Engineer: The target is a cupin domain-containing protein from Lacrimispora sp., and the binder is a nanobody.
Target sequence: MFNYNSASPSNLDNTCFRSQPLAPTDYGPNPFTIDISKAVINNNAFRTALWTGAHLQLTLMSIQVGDEIGLEMHPDDDQFLYIESGHGVVLMGTQEDYLYFQQPIFTNSAVFIPAGIWHNVINTGEIPLKLFSIYAPPHHPWGTIHQTKAVAEADANHY
Starting nanobody: QVQLQESGGGLVQAGGSLRLSCAASGRTANIYGLGWYRQAPGKERELVATIYLGRSTNYADSVRGRFTIARDNAKNTVYLQMNSLNPEDTAVYYCNAKIPDYDSPDYDEYWGQGTQVTVSS

Backbone model:
């Protein structure tokens, strides 16, 4: 109905929570706005790429109770996390077994992960840990959806 | 409440090995980190190693490459394999459990009573 060059209502002529049989896909690289708080809270996938452009990528994440993102290092990306809901711990370090930086994270925590730094995020709370992540430059393929951590691990370990 | 029971300490010659065990019991559901600290006479307690949920580990520089931490989830037990021991490793080794404190940036920690490790030259 609406074209991309005009302000649009956040609700189109539909019932967004009911009328989206397909998961929202990646809306990049088009101009785009969203209530990021609602998007993060409503995401139940381990990872959903929401917007992938030439220079940054935003993903939504939901980490189950007692679970984690997984130990990783991105040699060419800085990464930013914003915690919308839940409680966790971020671990960072210069080697995969030397995670000297440890800080609690909770609602409104911002996390800055430099390229080349090993890191992990653990859900230490009693509800899903919900956050968004920004990679600069983009890290995952456009439109990536990992329903579970296991799917994400299988994708990362693919030969 | 969490109770931690260490075992496996003792006397060993330099170059030798020991394996410490720590069994966690009680309300263990919120433990996100299990590990070991040590304290030599006249010194402050220092980190040795921690294993977190999943496989993430953190080792003190002085023990990296010589010590290995592992967790047996079925037994709620954490192990510290200590190889290539030297006299500077002599200390009381304390098991440590980390539990989140939702009201502050700090964590609640639980400690065992400690087990003595003595490395003779």
Structures and outcomes here are all computed, not measured: each binding effect comes from scoring an interface that a model built. Does Arg55→Gly/Asn58→Gln/Asp106→Ile cost us anything in binding to the target?

Analyst: No, the mutant is predicted to gain binding, so all three substitutions carry forward into a new parent. Residues are numbered sequentially along each chain. Positions 55 and 58 are in the binder's CDR2, and 106 is in CDR3. Arg55 only grazes target Glu68, and Gly55 does the same. Asn58 lies against target Leu99 and hydrogen-bonds to its backbone; Gln58 keeps the Leu99 contact but bonds to the backbone of Glu96. Asp106 has no lasting contact, while Ile106 lightly touches Pro104. The whole pose also shifts: binder Ser56 gains hydrogen bonds to Glu68 and Leu53 reaches Thr124, while Tyr59 loses its contacts with Asp97 and Arg64 its hydrogen bond to Gln95. The new polar contacts at Glu68 may outweigh those losses, but the gain can't be assigned to any one substitution.

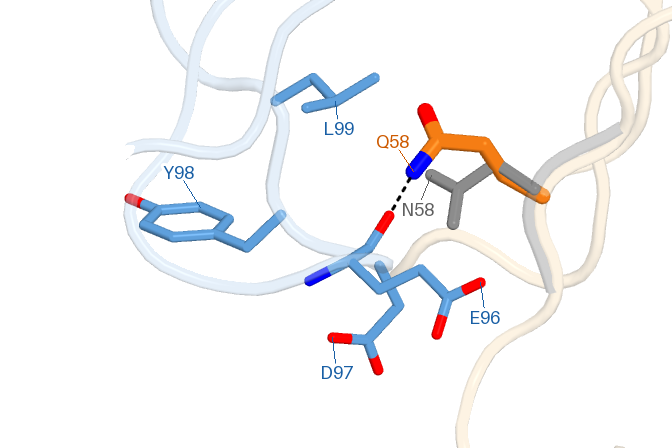
Asn58→Gln near target residues Glu96, Asp97, Tyr98 and Leu99, with the old side chain in gray, the new one in orange, the target in blue, and the old binder laid onto the new pose. These views use one predicted model apiece and draw its polar contacts as dashes; the text goes by what most predictions agree on, which may be fewer bonds.

Engineer: Describe how the Tyr32→Ser mutant binds the target compared with the parent.

Analyst: It is predicted to bind far more weakly, so the parent stays. Tyr32, in CDR1, rests against target Val89 and Thr124 and hydrogen-bonds to Gln102. With Ser32 the model doesn't settle on a dependable arrangement, so there are no new contacts to read. A likely reason is size: serine is too small to replace the tyrosine ring.

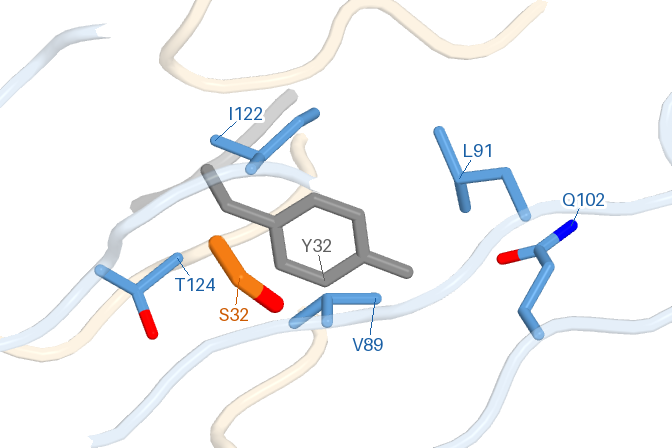
Tyr32→Ser, with target residues Val89, Leu91, Gln102, Ile122 and Thr124.

Engineer: If Tyr52→Trp were adopted, would it be worth keeping for binding purposes?

Analyst: No, binding is predicted to decline with it, and the parent is retained. Tyr52 is in CDR2, where it sits against target Leu91 and Ile122 and hydrogen-bonds to Gln102. Trp52 holds both nonpolar contacts and adds Leu99, but the bond to Gln102 is gone. Binder Leu47, in the framework, also comes up against Asp97. The bulkier tryptophan probably fits this spot less well than tyrosine, even though it touches more of the nonpolar surface.

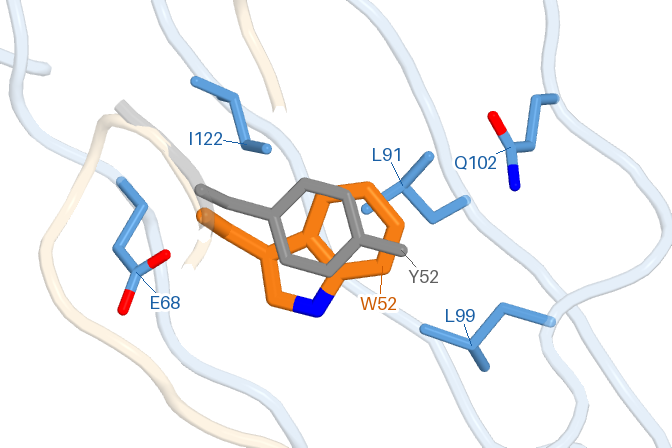
Tyr52→Trp, with target residues Glu68, Leu91, Leu99, Gln102 and Ile122.

Engineer: I need a binder at least as good as the parent. Does the Pro105→Glu mutant clear that bar?

Analyst: Yes, it is predicted to surpass the parent, and Glu105 carries forward. Position 105 is in CDR3. Pro105 makes a hydrogen bond to target Gln103 through its own backbone; Glu105 gives that up and lies along Phe106 instead. Nearby, binder Pro100 gains contact with Pro104. These contacts don't clearly explain the improvement, since the new negative charge has no charged partner in the model.

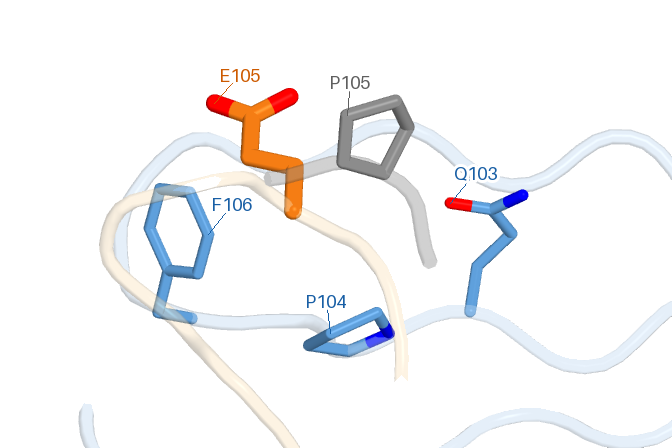
Pro105→Glu, with target residues Gln103, Pro104 and Phe106.

Engineer: Summarise the binding consequence of the Tyr102→Asp mutant for the target.

Analyst: Reduced binding is predicted, so the parent, now with Glu105, is unchanged. Tyr102, in CDR3, nestles among target His87, Pro104 and Phe106 and hydrogen-bonds to Thr124. Asp102 holds none of this steadily, and the neighbouring Glu105 loses Phe106 as well. The plausible cause is that a short, charged side chain can't stand in for an aromatic ring on a largely nonpolar patch.

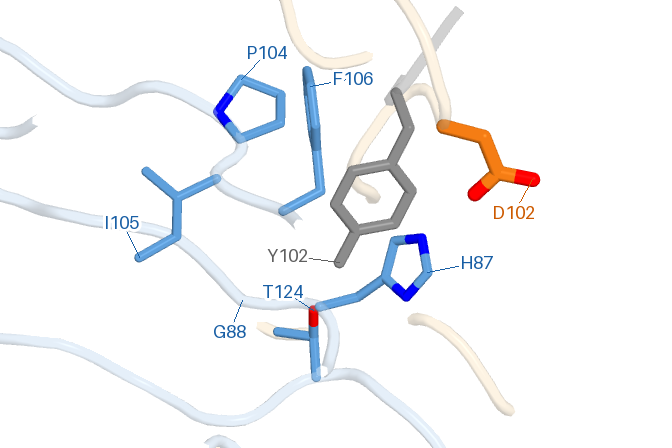
Tyr102→Asp, with target residues His87, Gly88, Pro104, Ile105, Phe106 and Thr124.

Engineer: Does Tyr52→Trp/Gly54→Pro/Tyr102→Val cost us anything in binding to the target?

Analyst: Yes, a large loss is predicted, and none of the three is kept. In the parent, Tyr52 covers target Leu91, Leu99 and Ile122, and Tyr102 has the contacts just described. Gly54, also in CDR2, skims past Gly66, Asp67, Glu68, Ile122 and Lys149. The mutant gives no trustworthy interface, so its contacts can't be compared. Replacing two tyrosines at once, one of them with a much smaller side chain, may strip away too much aromatic contact, but the share due to each substitution is unknown.

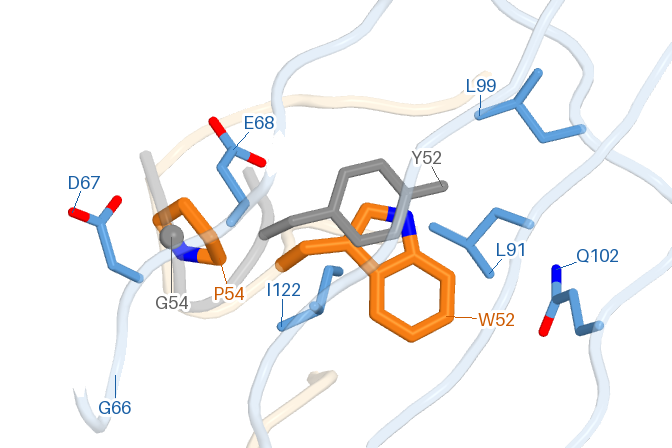
Tyr52→Trp and Gly54→Pro, with target residues Gly66, Asp67, Glu68, Leu91, Leu99, Gln102 and Ile122.

Engineer: Describe how the Gln58→Asn/Lys98→Glu/Tyr102→Ala mutant binds the target compared with the parent.

Analyst: Much more weakly, according to the prediction, so the parent stands. Gln58 touches target Leu99 and hydrogen-bonds to the backbone of Glu96. Lys98, in CDR3, lies against Gln102, and Tyr102 fills its place by His87, Pro104 and Phe106. Once again the model finds no reliable pose for the mutant. Alanine removes the whole ring at 102, which could account for much of the damage, but the trial doesn't separate it from the other two substitutions.

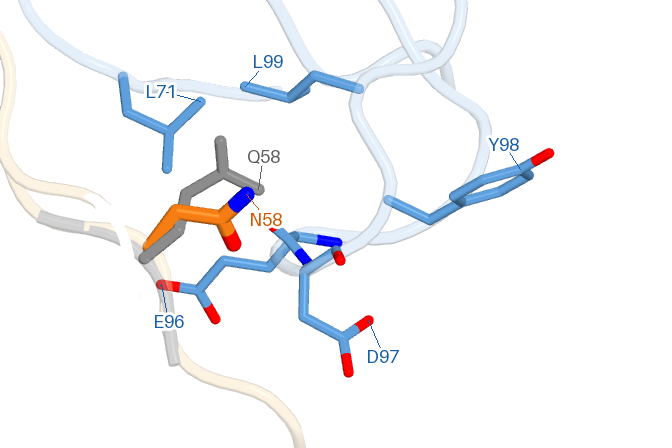
Gln58→Asn, with target residues Leu71, Glu96, Asp97, Tyr98 and Leu99, the mutant laid onto the earlier design's pose.

Engineer: Now Tyr52→Trp alone, on the parent that carries Glu105. If it were adopted, would it be worth keeping for binding purposes?

Analyst: No, the prediction is again weaker binding, and Tyr52 remains. Both side chains lie against target Leu91, Leu99 and Ile122, so the direct contacts look alike. The changes are at neighbours: binder Ser56 trades its hydrogen bond to Asn120 for one to the backbone of Leu71, and Arg64, in the framework, forms a salt bridge with Glu96. Tryptophan's extra bulk may be disturbing its surroundings, which would agree with the earlier test of this substitution.

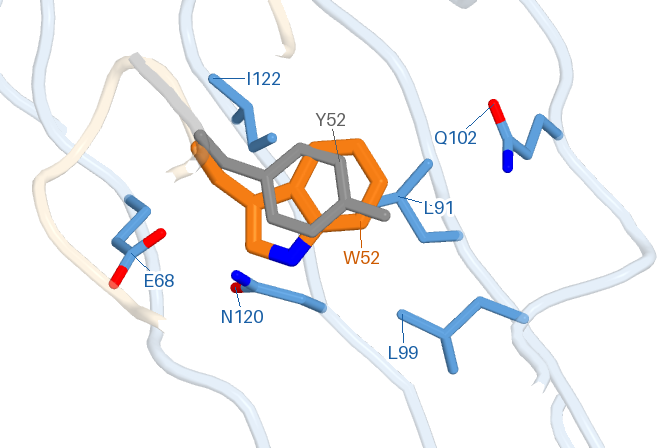
Tyr52→Trp, with target residues Glu68, Leu91, Leu99, Gln102, Asn120 and Ile122.

Engineer: I need a binder at least as good as the parent. Does the Tyr32→Phe/Tyr102→Leu/Ile106→Thr mutant clear that bar?

Analyst: No, it is predicted to fall far short, and the parent is kept. Phe32 stays against target Val89 and Thr124 but loses contact with Gln102, including the hydrogen bond. Leu102 still meets His87 and Pro104, but not Phe106, and the hydrogen bond to Thr124 disappears. Position 106 merely brushes Pro104 either way, and binder Pro100 comes away from Pro104. Both tyrosines give up their polar hydroxyl groups here, a probable contributor, though the substitutions can't be ranked.

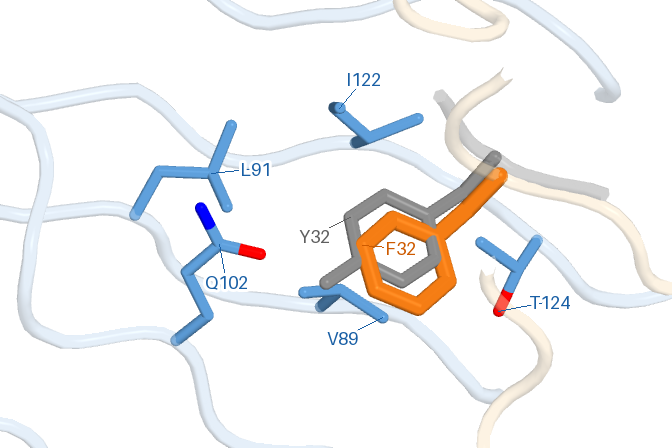
Tyr32→Phe, with target residues Val89, Leu91, Gln102, Ile122 and Thr124.

Engineer: Summarise the binding consequence of the Tyr107→Val mutant for the target.

Analyst: Enhanced binding is predicted, so Val107 joins the parent. Position 107 is near the end of CDR3. Tyr107 and Val107 both lie against target Gln102, and no other contact is seen to change. A compact nonpolar side chain evidently suffices here in the model, but the contacts don't show why it should do better than tyrosine.

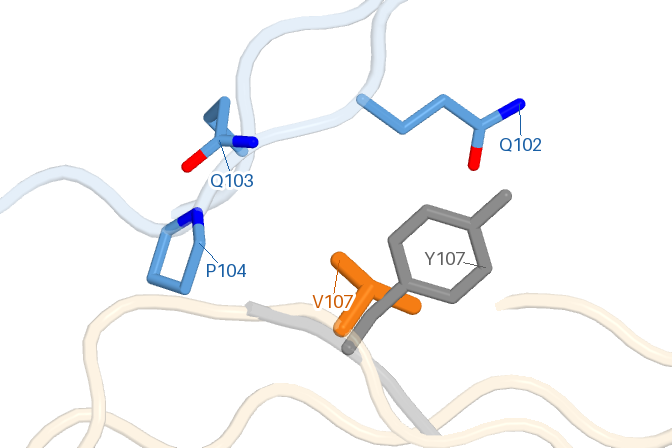
Tyr107→Val, with target residues Gln102, Gln103 and Pro104.

Engineer: Does Ser56→Gly/Pro100→Ser/Tyr102→Lys cost us anything in binding to the target?

Analyst: Yes, binding is predicted to be lost, and the parent is unchanged. Ser56, in CDR2, hydrogen-bonds to target Glu68 through its backbone and to Glu68 and Asn120 through its side chain; Gly56 keeps only the backbone bond. Pro100, in CDR3, moves from Val89 and Pro104 to Thr124 when it becomes serine. Lys102 stays by His87 and gains a salt bridge with Glu126, but loses Pro104, Phe106 and the hydrogen bonds to Thr124 and the Gly88 backbone. Val107 also swaps Gln102 for Pro104. One new charge pair probably doesn't repay the lost aromatic and polar contacts, though the three effects are mixed.

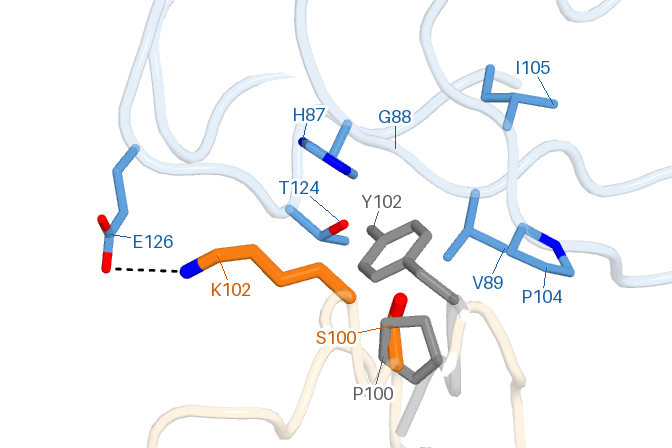
Tyr102→Lys and Pro100→Ser, with target residues His87, Gly88, Val89, Pro104, Ile105, Thr124 and Glu126.

Engineer: Describe how the Tyr52→Arg/Gly54→Ser/Lys98→Asp mutant binds the target compared with the parent.

Analyst: Far more weakly, by the prediction, so the parent remains. Arg52 forms a salt bridge with target Glu68 and stays on Ile122, but leaves Leu91 and the hydrogen bond to Gln102. Ser54 pairs backbone to backbone with Gly66 and hydrogen-bonds to Glu68. Asp98 just skims Gln102, which Lys98 had covered more fully. Elsewhere, binder Leu53 loses Thr124 and Ser56 loses its bond to Asn120. The new contacts at Glu68 apparently don't make up for the missing aromatic ring at 52, but no substitution can be blamed alone.

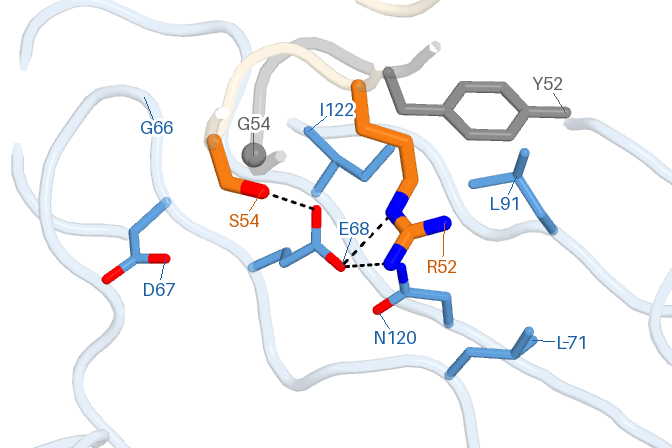
Tyr52→Arg and Gly54→Ser, with target residues Gly66, Asp67, Glu68, Leu71, Leu91, Asn120 and Ile122.

Engineer: If Tyr52→Met/Leu53→Phe/Tyr102→Phe were adopted, would it be worth keeping for binding purposes?

Analyst: No, binding is predicted to drop sharply, and the parent is retained. Met52 keeps target Leu91 and Ile122 but not the hydrogen bond to Gln102. Leu53, in CDR2, touches Gly66, Ile122 and Thr124, whereas Phe53 reaches only Gly66. Phe102 holds His87, Pro104 and Phe106 but loses its hydrogen bonds to Thr124 and the Gly88 backbone. Nonpolar contact largely survives at 52 and 102, so the missing polar groups are a reasonable suspect, alongside the poorer fit at 53.

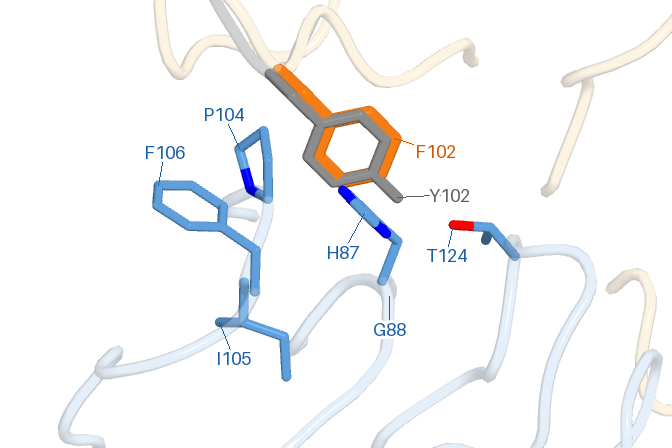
Tyr102→Phe, with target residues His87, Gly88, Pro104, Ile105, Phe106 and Thr124.

Engineer: I need a binder at least as good as the parent. Does the Pro100→Val mutant clear that bar?

Analyst: Yes, it is predicted to match the parent, with no real difference, so Pro100 is left in place. Val100 keeps target Val89 and Pro104 and adds Thr124. Binder Leu47 gains contact with Asp97, while Tyr102 loses Phe106. Proline and valine are both compact and nonpolar, which may be why they are interchangeable here.

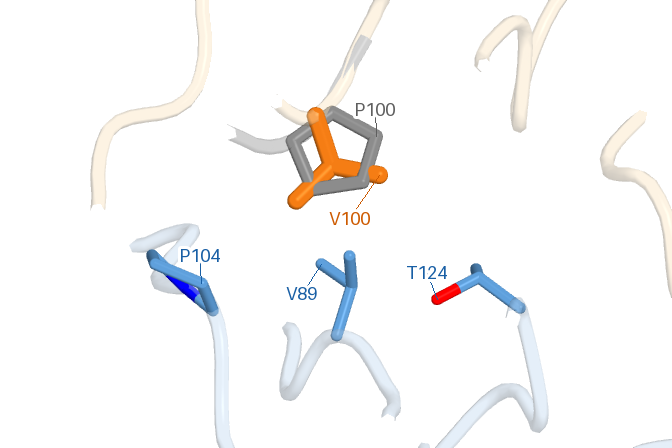
Pro100→Val, with target residues Val89, Pro104 and Thr124.

Engineer: Summarise the binding consequence of the Tyr32→Val mutant for the target.

Analyst: Reduced binding is predicted, and Tyr32 stays. Val32 remains against target Val89 and Thr124 and adds Ile122, but the hydrogen bond to Gln102 is lost. Binder Tyr102 also loses its bond to the Gly88 backbone. Valine offers nonpolar contact without tyrosine's ring or polar group, and that probably explains the decline.

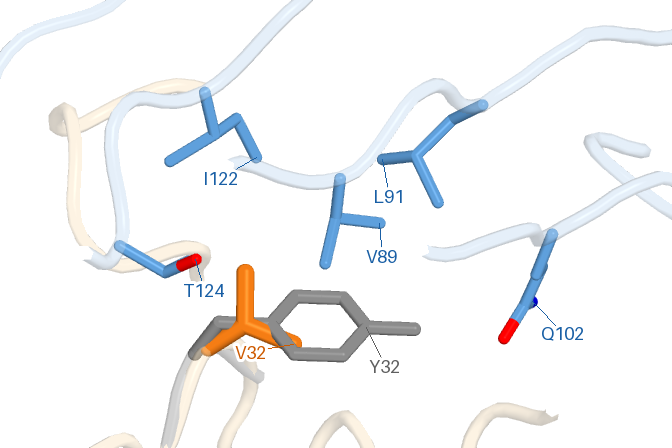
Tyr32→Val, with target residues Val89, Leu91, Gln102, Ile122 and Thr124.

Engineer: Does Gly55→Arg/Gln58→Phe/Ile106→Met cost us anything in binding to the target?

Analyst: Yes, the prediction is a loss of binding, and the parent is kept. Positions 55 and 106 change little: Arg55 still only grazes target Glu68, and Met106 only grazes Pro104. Phe58 spreads from Leu99 onto Leu71, Glu96 and Asp97, so it makes more contact than Gln58, not less. A nonpolar ring beside two acidic residues may be poorly matched, but the trial doesn't isolate it.

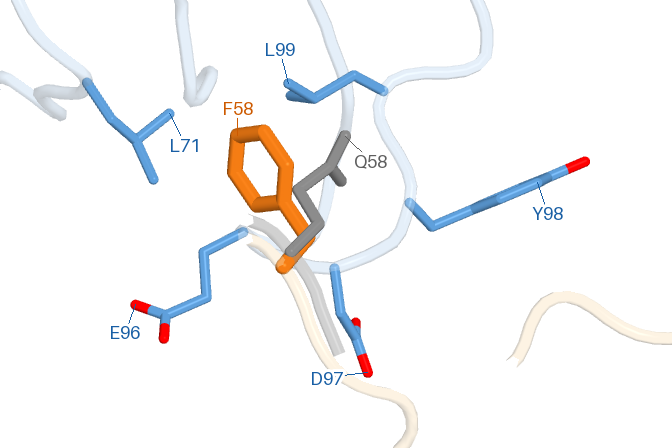
Gln58→Phe, with target residues Leu71, Glu96, Asp97, Tyr98 and Leu99.

Engineer: Which design stands at the end?

Analyst: The parent carrying Arg55→Gly/Asn58→Gln/Pro105→Glu/Asp106→Ile/Tyr107→Val. It is predicted to bind far better than the starting nanobody, though whether it really binds is unknown.
Final nanobody: QVQLQESGGGLVQAGGSLRLSCAASGRTANIYGLGWYRQAPGKERELVATIYLGGSTQYADSVRGRFTIARDNAKNTVYLQMNSLNPEDTAVYYCNAKIPDYDSEIVDEYWGQGTQVTVSS

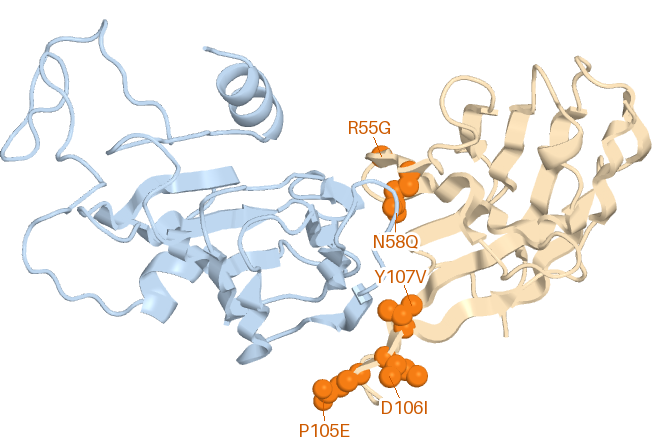
The whole final complex, with the target in pale blue, the binder in pale orange, and the side chains that differ from the start as orange spheres.

Engineer: So what does this target want from a binder?

Analyst: Above all, the predictions favor tyrosine at 32, 52 and 102, where an aromatic ring with a polar group meets a surface that is nonpolar but dotted with hydrogen-bonding partners. At 32, serine and valine each weaken predicted binding on their own. At 52, tryptophan does so in both single tests. At 102, aspartate does so alone, and every mixed mutant that replaces this tyrosine also scores worse. Phenylalanine at 32 or 102 was tried only in company, so the value of the hydroxyl group alone is still an inference.

Around these, the evidence is thinner. Position 100 accepts a compact nonpolar residue, either proline or valine. Leucine at 53 and serine at 56 make useful-looking contacts, but their replacements were tested only in combinations. Glutamine at 58 arrived in a favorable group, and both groups that replaced it did worse. Glutamate at 105 and valine at 107 each help on their own in the predictions, for reasons the contacts leave open.

What to avoid is trading a central tyrosine for a small or charged side chain, or for a bulkier ring at 52. New contacts are no guarantee either: salt bridges to Glu68 or Glu126 appeared in mutants that were still predicted to bind more weakly.